Scientist: The target is the nascent polypeptide-associated complex protein of Aeropyrum pernix: MLPVNPRDLEKMMRRLGIKVEQLSADEARIVLGSGETMVFRSPTVIVMRAKGQPPMVYLVGDYTVEKPREETAAEITEEDVALVAEQAGVSMEEARKALEESGGDIAEAILRLKGEE

The starting binder is a nanobody, numbered sequentially along its chain: EVQLVESGGGLVQPGRSLTLSCAASGFTLGPYIMGWYRQAPGKQRELVAAIFGSNTDYADSVKGRFTISRDNAKNSIYLQMNSLRPEDTALYYCARLDPLDISPDGNVWGQGTQVTVSS

Modelled complex:
């Protein structure tokens, strides 16, 4: 803990050609392979460069995870379609379309259909 | 848990070679600056070798004799020490270095492995 000379690292960073840039950002987004997105609000962005290699970027700060919009869509069943069709007084085809537009939300689909004249 | 575990220290005669290993757990070491420090009795802990990506550097006292390397598949770094001298006697530490906090408190440290070079 005590007996470390911090200038050793500074000297070696200079000899390694490491350049560090710190940026303030309003937002950063990382879209993951799962389709989820990590959202950082007001992160510190740290860019490290060295000769002969790609830059590395560090994000420092809290984040939340957003699910992709389509991943949250409910599965639409024939029972759901039938329920919407009955409640809204429309065909099964019209009910299915309204359910698809409402992401599988039966109440929203019915409300949309009843609001059209 | 983030940990670094050194191994490979021992007692060797001057002029001989020794390889130190450091295994990392709880993080992937590849994107970090990794280094080897050593501390002789009564002295400050000194940085003797560092690696970042494919770039390496060494303290003048060990340049040409020591080689740092990394094996990402084993999540480990190594220090090959050739032509050992009595003044290389020290407790050797593996560290993950923080370029934004160059104080010792910014590092992740291993427990150390003793190297003794004596005739």
């Amino acid at each position: 803990m005590l007996p470390v000379n911090p200038r050793d690292l500074e000297k070696m960073m200079r000899r390694l050609g490491i350049k560090v840039e710190q940026l303030s950002a309003d937002e950063a987004r990382i879209v993951l392979g799962s389709g989820e997105t990590m959202v950082f609000r007001s992160p510190t962005v740290i860019v490290m460069r060295a000769k002969g290699q790609p830059p590395m970027v560090y994000l420092v700060g809290d984040y939340t995870v957003e699910k992709p919009r389509e991943e949250t869509a409910a599965e639409i069943t024939e029972e759901d379609v039938a329920l919407v069709a009955e409640q809204a007084g429309v065909s099964m085809e019209e009910a299915r379309k309204a359910l698809e537009e409402s992401g599988g939300d039966i109440a929203e689909a019915i409300l949309r259909l009843k609001g059209e004249e | 848990e983030v940990q670094l575990v050194e191994s490979g220290g021992g007692l060797v005669q001057p002029g001989r070679s020794l390889t130190l290993s450091c295994a990392a757990s709880g993080f992937t070491l590849g994107p970090y600056i990794m280094g080897w420090y050593r501390q002789a009795p009564g002295k400050q802990r000194e940085l003797v070798a560092a690696i970042f990506g494919s770039n390496t550097d060494y303290a003048d006292s060990v340049k040409g004799r020591f080689t740092i390397s990394r094996d990402n598949a084993k999540n480990s770094i190594y220090l090959q020490m050739n032509s050992l001298r009595p003044e290389d006697t020290a407790l050797y530490y593996c560290a993950r270095l923080d370029p934004l906090d160059i104080s010792p408190d910014g590092n992740v440290w291993g427990q150390g492995t003793q190297v003794t070079v004596s005739s």

Where does it sit?

Colleague: On a largely hydrophobic surface comprising the target's N-terminal Pro3 and Val4, helix residues Leu9, Met12, Met13 and Leu16, and strand residues Ile18, Met48 and Tyr58. All structures and binding changes here are computed, with no measurement to confirm them.

Scientist: With that nanobody as the template, what does Tyr32→Trp+Ile102→Leu do?

Colleague: Tyr32 in CDR1 grazes target Tyr58, and Ile102 in CDR3 rests on target Pro6, Leu9 and Glu10. The calculation is indifferent, so the template stays. No reliable pose emerges to explain why.

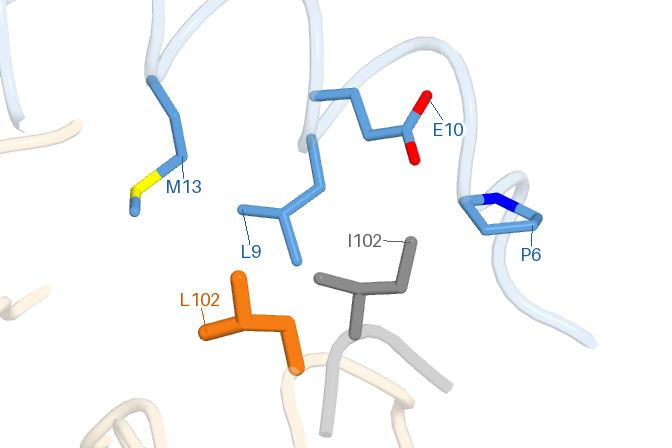
Ile102→Leu beside target Pro6, Leu9, Glu10 and Met13, with the old side chain gray, the new one orange and target residues blue. Dashes in these pictures mark polar contacts in a single prediction; only those that persist from model to model count as bonds in the text.

Scientist: And Ile102→Met+Pro104→Phe?

Colleague: Ile102 lies on the target's helix, and Pro104, also in CDR3, on target Val4. Neither version is preferred. Met102 keeps target Leu9 and Glu10, and Phe104 covers target Leu2, Pro3 and Val4, but a lost framework hydrogen bond may offset the gain.

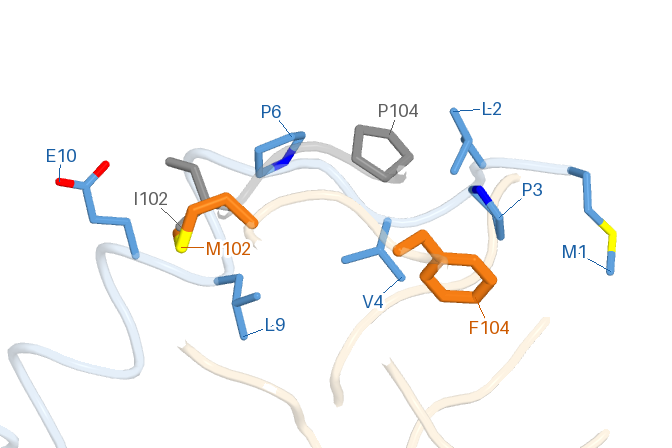
Ile102→Met+Pro104→Phe near target Leu2, Pro3, Val4, Leu9 and Glu10.

Scientist: What about Phe52→Ser+Ile102→Trp?

Colleague: Phe52 in CDR2 meets target Ile18, Met48, Ala50, Gln53 and Met56, while Ile102 meets the helix. The calculation disfavors this step, and the pose is uncertain. Serine may be too small and polar for that patch, or tryptophan too bulky for the helix.

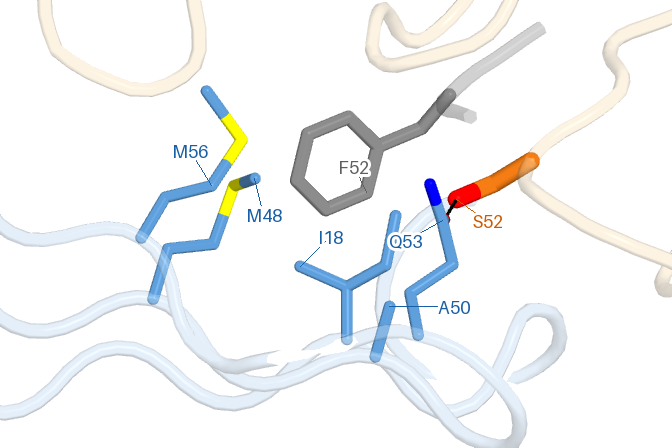
Phe52→Ser among target Ile18, Met48, Ala50, Gln53 and Met56.

Scientist: How does Asn55→Asp+Asp98→Ser+Pro104→Ser fare?

Colleague: Asn55 in CDR2 hydrogen-bonds to the backbone of target Lys51, Asp98 in CDR3 brushes target Leu9, and Pro104 touches target Val4. The result is level with the template, with no dependable pose to interpret.

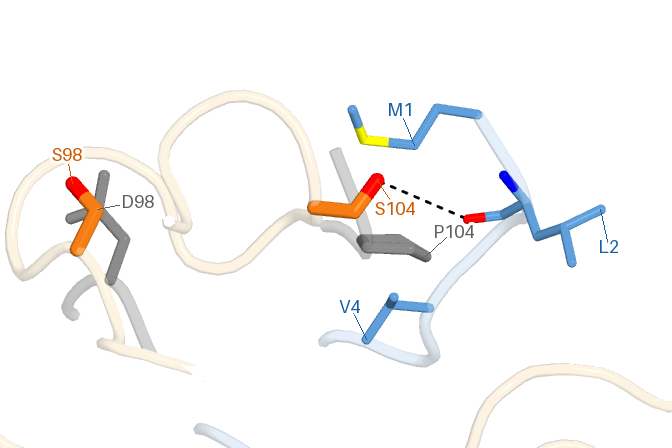
Asp98→Ser+Pro104→Ser with target Met1, Leu2 and Val4.

Scientist: And Leu97→Phe+Pro104→Ser?

Colleague: Leu97 in CDR3 touches target Leu9, and Pro104 target Val4. The pair is strongly favored and becomes the template. Phe97 spans target Val4, Leu9 and Met12, Ser104 meets target Pro3, and binder Ile33 gains target Met12 and Leu16. The ring probably fills hydrophobic space between the target's N-terminus and helix, though this step doesn't separate the mutations.

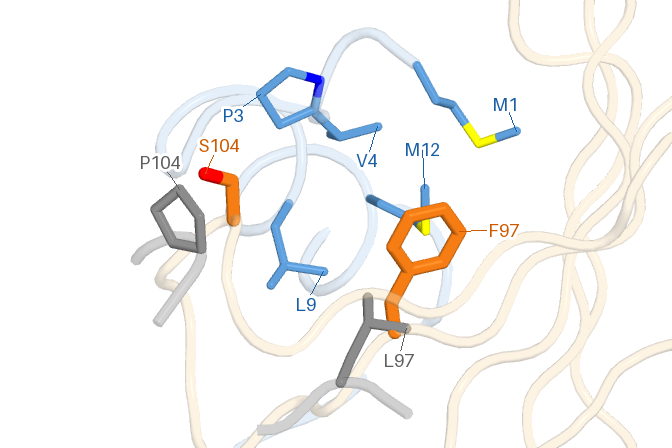
Leu97→Phe+Pro104→Ser against target Pro3, Val4, Leu9 and Met12.

Scientist: What comes of Pro99→Val+Gly106→Ser+Asn107→Gln, all in CDR3?

Colleague: Pro99 sits on target Met13 and Met48, Gly106 has no lasting contact, and Asn107 skims target Val4. Slightly favored by the calculation, this becomes the template. Val99 adds target Ile18, while Ser106 stays clear. Gln107 lies against target Pro3 and Val4 and hydrogen-bonds to the latter's backbone, plausibly because its amide reaches farther.

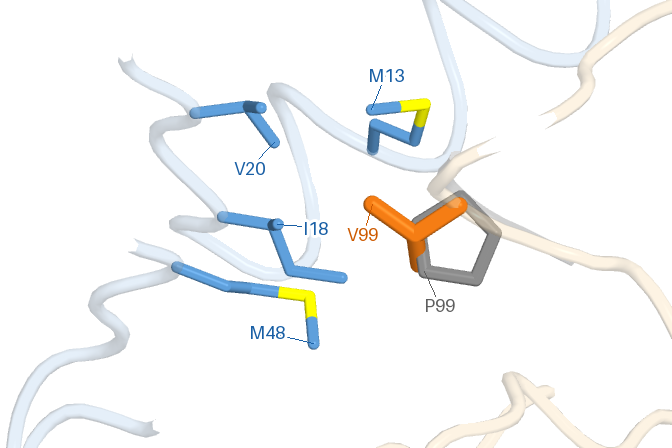
Pro99→Val beside target Met13, Ile18, Val20 and Met48.

Scientist: And Leu29→Phe+Ser103→Asn?

Colleague: Neither Leu29 in CDR1 nor Ser103 in CDR3 consistently touches the target. The prediction hardly moves. Phe29 remains out of contact and Asn103 only grazes target Pro6, so both seem peripheral.

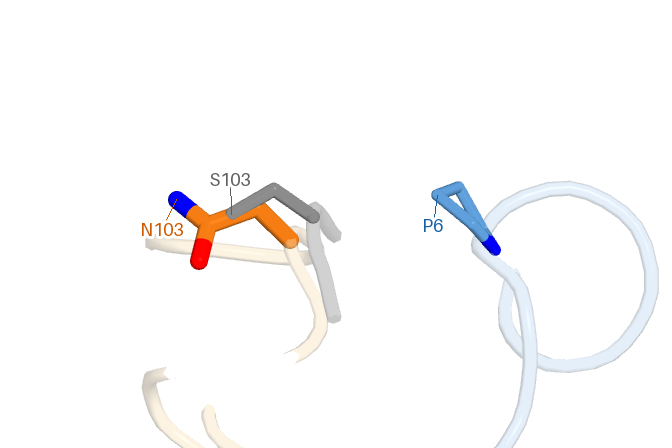
Ser103→Asn near target Pro6.

Scientist: What happens with Phe97→Leu+Gln107→Asn?

Colleague: Phe97 bridges target Val4, Leu9 and Met12, and Gln107 holds target Pro3 and Val4. The calculation strongly disfavors this reversal. Leu97 retains only target Leu9, and Asn107 loses its packing and hydrogen bond. Ser104 is still present, which suggests it cannot sustain the earlier gains without these larger side chains.

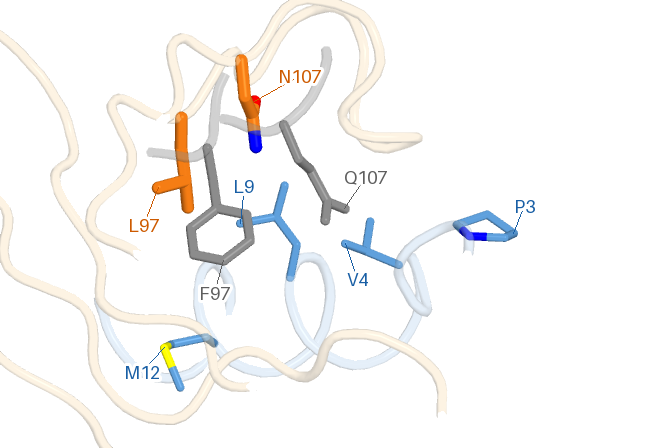
Phe97→Leu+Gln107→Asn with target Pro3, Val4, Leu9 and Met12.

Scientist: And Phe52→Asn+Phe97→Val?

Colleague: Phe52 covers target Ile18, Met48 and Ala50, and Phe97 links the target's N-terminus and helix. This step is heavily disfavored. The new pose is unreliable, but removing both rings probably strips packing from two hydrophobic patches.

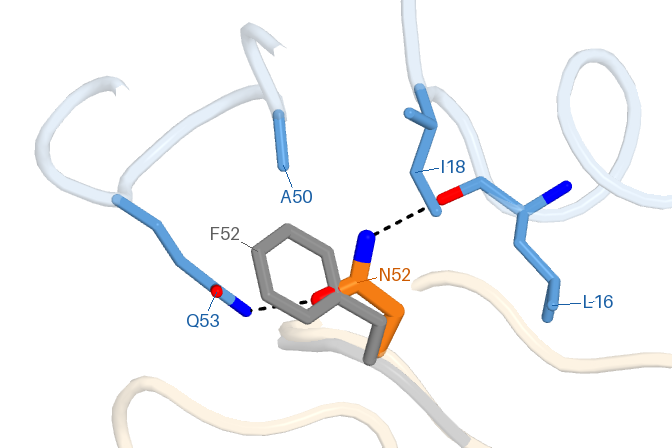
Phe52→Asn near target Leu16, Ile18, Ala50 and Gln53, with the old binder laid onto the new pose.

Scientist: How about Phe52→Val+Asn55→Gly?

Colleague: Phe52 has those same partners, and Asn55 hydrogen-bonds to the target backbone at Leu16 and Lys51. It comes out even. Val52 contacts target Leu16, Ile18 and Ala50, so a smaller hydrophobe appears acceptable. Gly55 loses the hydrogen bonds, but binder Ser54 forms others to the target backbone, perhaps compensating.

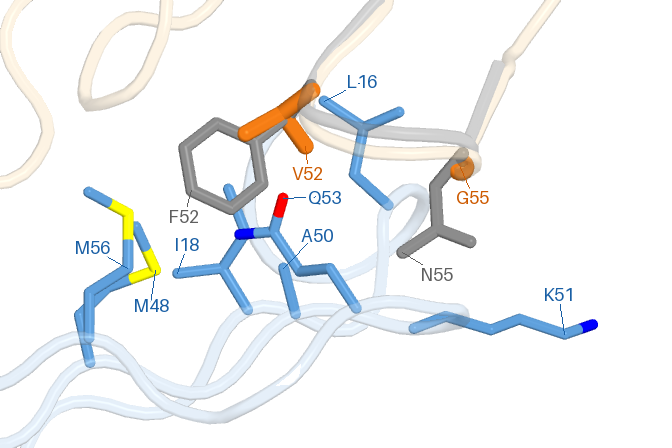
Phe52→Val+Asn55→Gly among target Leu16, Ile18, Met48, Ala50 and Lys51.

Scientist: And Phe52→Leu+Gly53→Tyr+Ile102→Leu?

Colleague: Phe52 sits by target Ile18, Gly53 brushes target Gln53, and Ile102 lies on the helix. The calculation has no preference. Leu52 keeps target Ile18 and Met48, Tyr53 hydrogen-bonds to target Tyr58, and Leu102 trades target Pro6 for Met13. The leucines likely preserve hydrophobic packing, though it is unclear why the added bond brings no net gain.

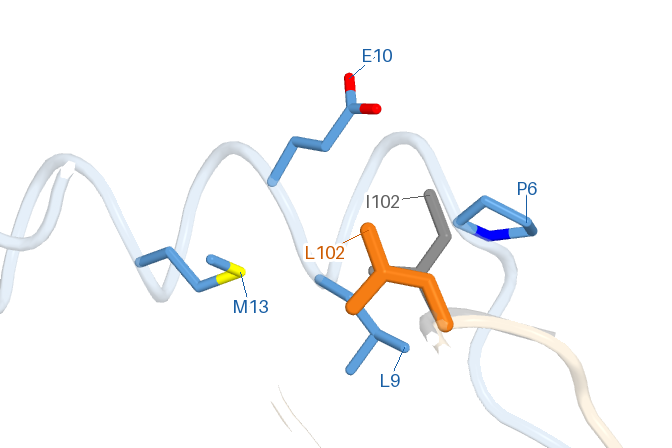
Ile102→Leu against target Pro6, Leu9, Glu10 and Met13.

Scientist: What does Gly30→Ala+Asp57→Glu+Val99→Ile give?

Colleague: Gly30 in CDR1 has no stable contact, Asp57 in CDR2 forms a salt bridge with target Arg15, and Val99 touches target Met13, Ile18 and Met48. The outcome is essentially unchanged. Ala30 skims target Met56, and Ile99 keeps valine's partners. Glu57 loses the salt bridge but gains target Leu16, possibly an even trade.

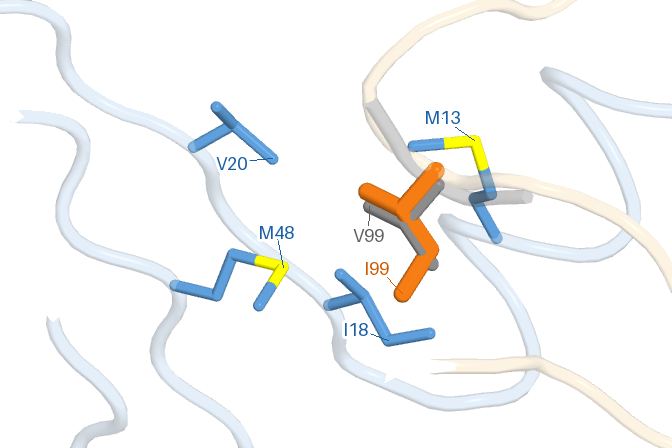
Val99→Ile beside target Met13, Ile18, Val20 and Met48.

Scientist: And Pro31→Met+Ser104→Gln?

Colleague: Pro31 in CDR1 lightly touches target Met48, Met56 and Tyr58, and Ser104 rests on target Pro3. This is neither favored nor disfavored. Met31 settles against target Met56 and Tyr58, and Gln104 adds target Asn5 and Pro6. Ordering these flexible side chains may cost what their contacts earn.

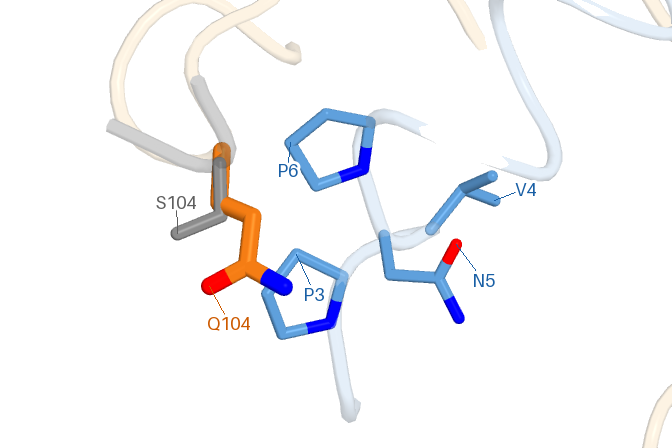
Ser104→Gln with target Pro3, Val4, Asn5 and Pro6.

Scientist: What about Ser54→His+Gln107→Leu?

Colleague: The backbone of Ser54 in CDR2 hydrogen-bonds to target Gln53, and Gln107 to the backbone of target Val4. The pair is disfavored by the calculation. His54 keeps its bond. Leu107 still touches target Val4, but its side chain cannot hydrogen-bond, making it the likelier cause.

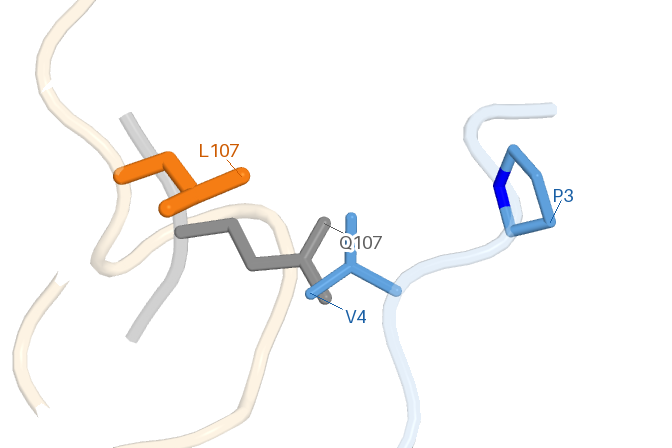
Gln107→Leu beside target Pro3 and Val4.

Scientist: And Met34→Arg+Asp98→Ser?

Colleague: Met34 in CDR1 makes no persistent contact, and Asp98 just reaches target Leu9. The calculation slightly favors this step, making it the template. Arg34 stays off the target and Ser98 still only grazes it, so the contacts don't explain the gain.

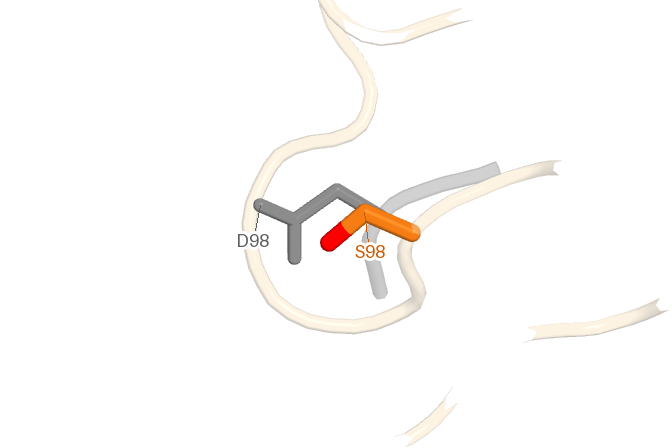
Asp98→Ser, with no target residue near enough to draw.

Scientist: How does Asn55→Gly+Ser104→Pro+Gln107→Asn compare?

Colleague: Asn55 bonds to the target backbone at Leu16 and Lys51, Gln107 does so at Val4, and Ser104 touches target Pro3. The combination is disfavored. Pro104 keeps that contact, but Gly55 and Asn107 lose their hydrogen bonds. Since Gly55 is tolerated in an earlier step, shortening residue 107 is the stronger suspect.

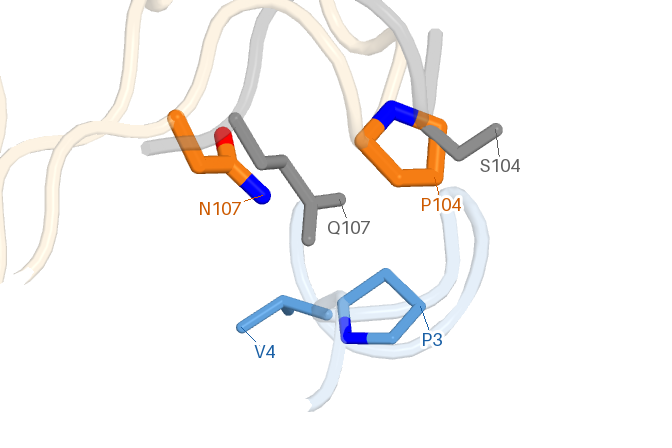
Ser104→Pro+Gln107→Asn near target Pro3 and Val4.

Scientist: And Val99→Pro+Ser104→Pro+Gln107→Asn?

Colleague: Val99 touches target Met13 and Ile18, while the other two line the target's N-terminus. The calculation disfavors this too. Pro99 swaps target Ile18 for Met48, Pro104 moves to target Pro6, and Asn107 again lacks the backbone bond. That recurring loss is a plausible cause, although the prolines may contribute.

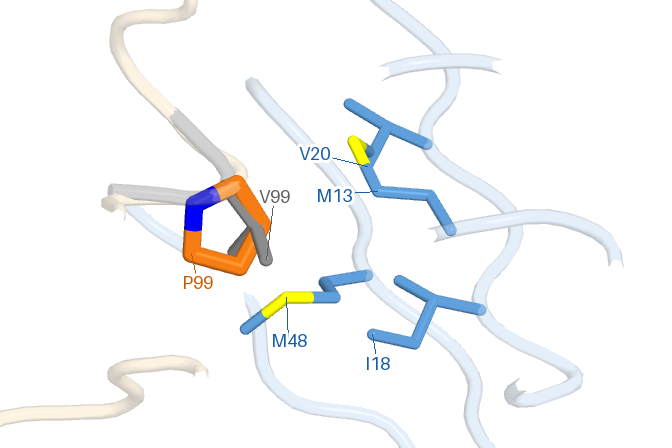
Val99→Pro among target Met13, Ile18, Val20 and Met48.

Scientist: What does Ser54→Asp+Val99→Trp do?

Colleague: Ser54 now brushes target Lys51, and Val99 lies on target Met13 and Ile18. It roughly ties with the template. Asp54 makes no lasting contact, while Trp99 spreads over target Met13, Val20, Met48 and Tyr58. Losses elsewhere, including binder Ile33 against target Met12, may cancel that.

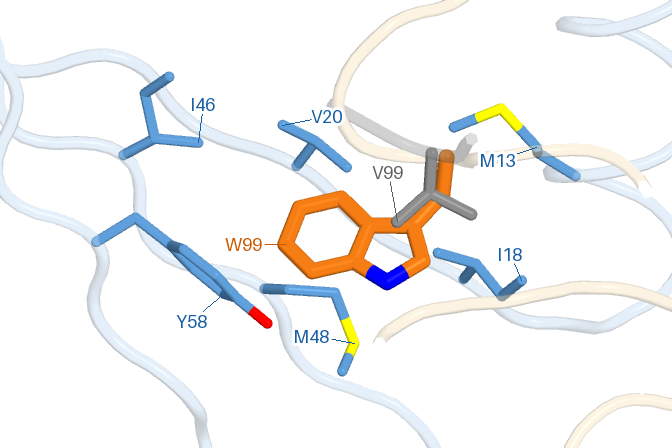
Val99→Trp with target Met13, Ile18, Val20, Ile46, Met48 and Tyr58.

Scientist: Which design comes out best overall?

Colleague: The one carrying Met34→Arg+Leu97→Phe+Asp98→Ser+Pro99→Val+Pro104→Ser+Gly106→Ser+Asn107→Gln. It is strongly favored over the start, with moderate confidence in its predicted interface.

Its sequence is: EVQLVESGGGLVQPGRSLTLSCAASGFTLGPYIRGWYRQAPGKQRELVAAIFGSNTDYADSVKGRFTISRDNAKNSIYLQMNSLRPEDTALYYCARFSVLDISSDSQVWGQGTQVTVSS

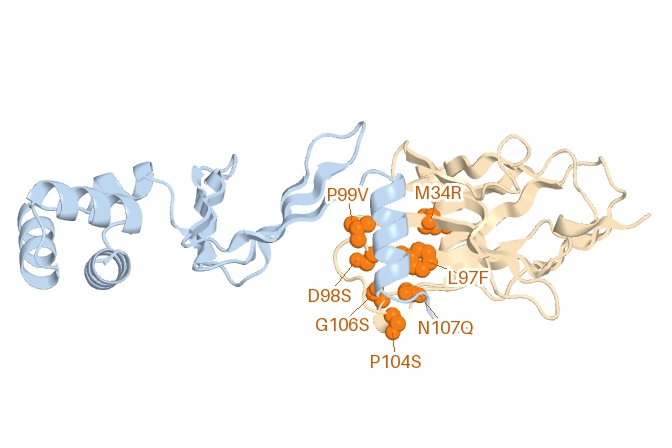
The final complex, with the target pale blue, the binder pale orange and side chains that differ from the start as orange spheres.

Scientist: So what does this target want from a binder?

Colleague: The predictions favor an aromatic ring at binder position 97, bridging target Val4, Leu9 and Met12, and glutamine at 107, long and polar enough to bond to the backbone of target Val4. They also suit hydrophobic side chains, with some freedom in size, at 52 against target Ile18, at 99 against target Met13, and at 102 along the helix. These are inferences, since every step combines mutations.

The predictions argue against combinations that shrink 97, put asparagine or leucine at 107, or make 52 small and polar. Extra bulk at 31, 53 or 104 adds contacts without improving predicted binding.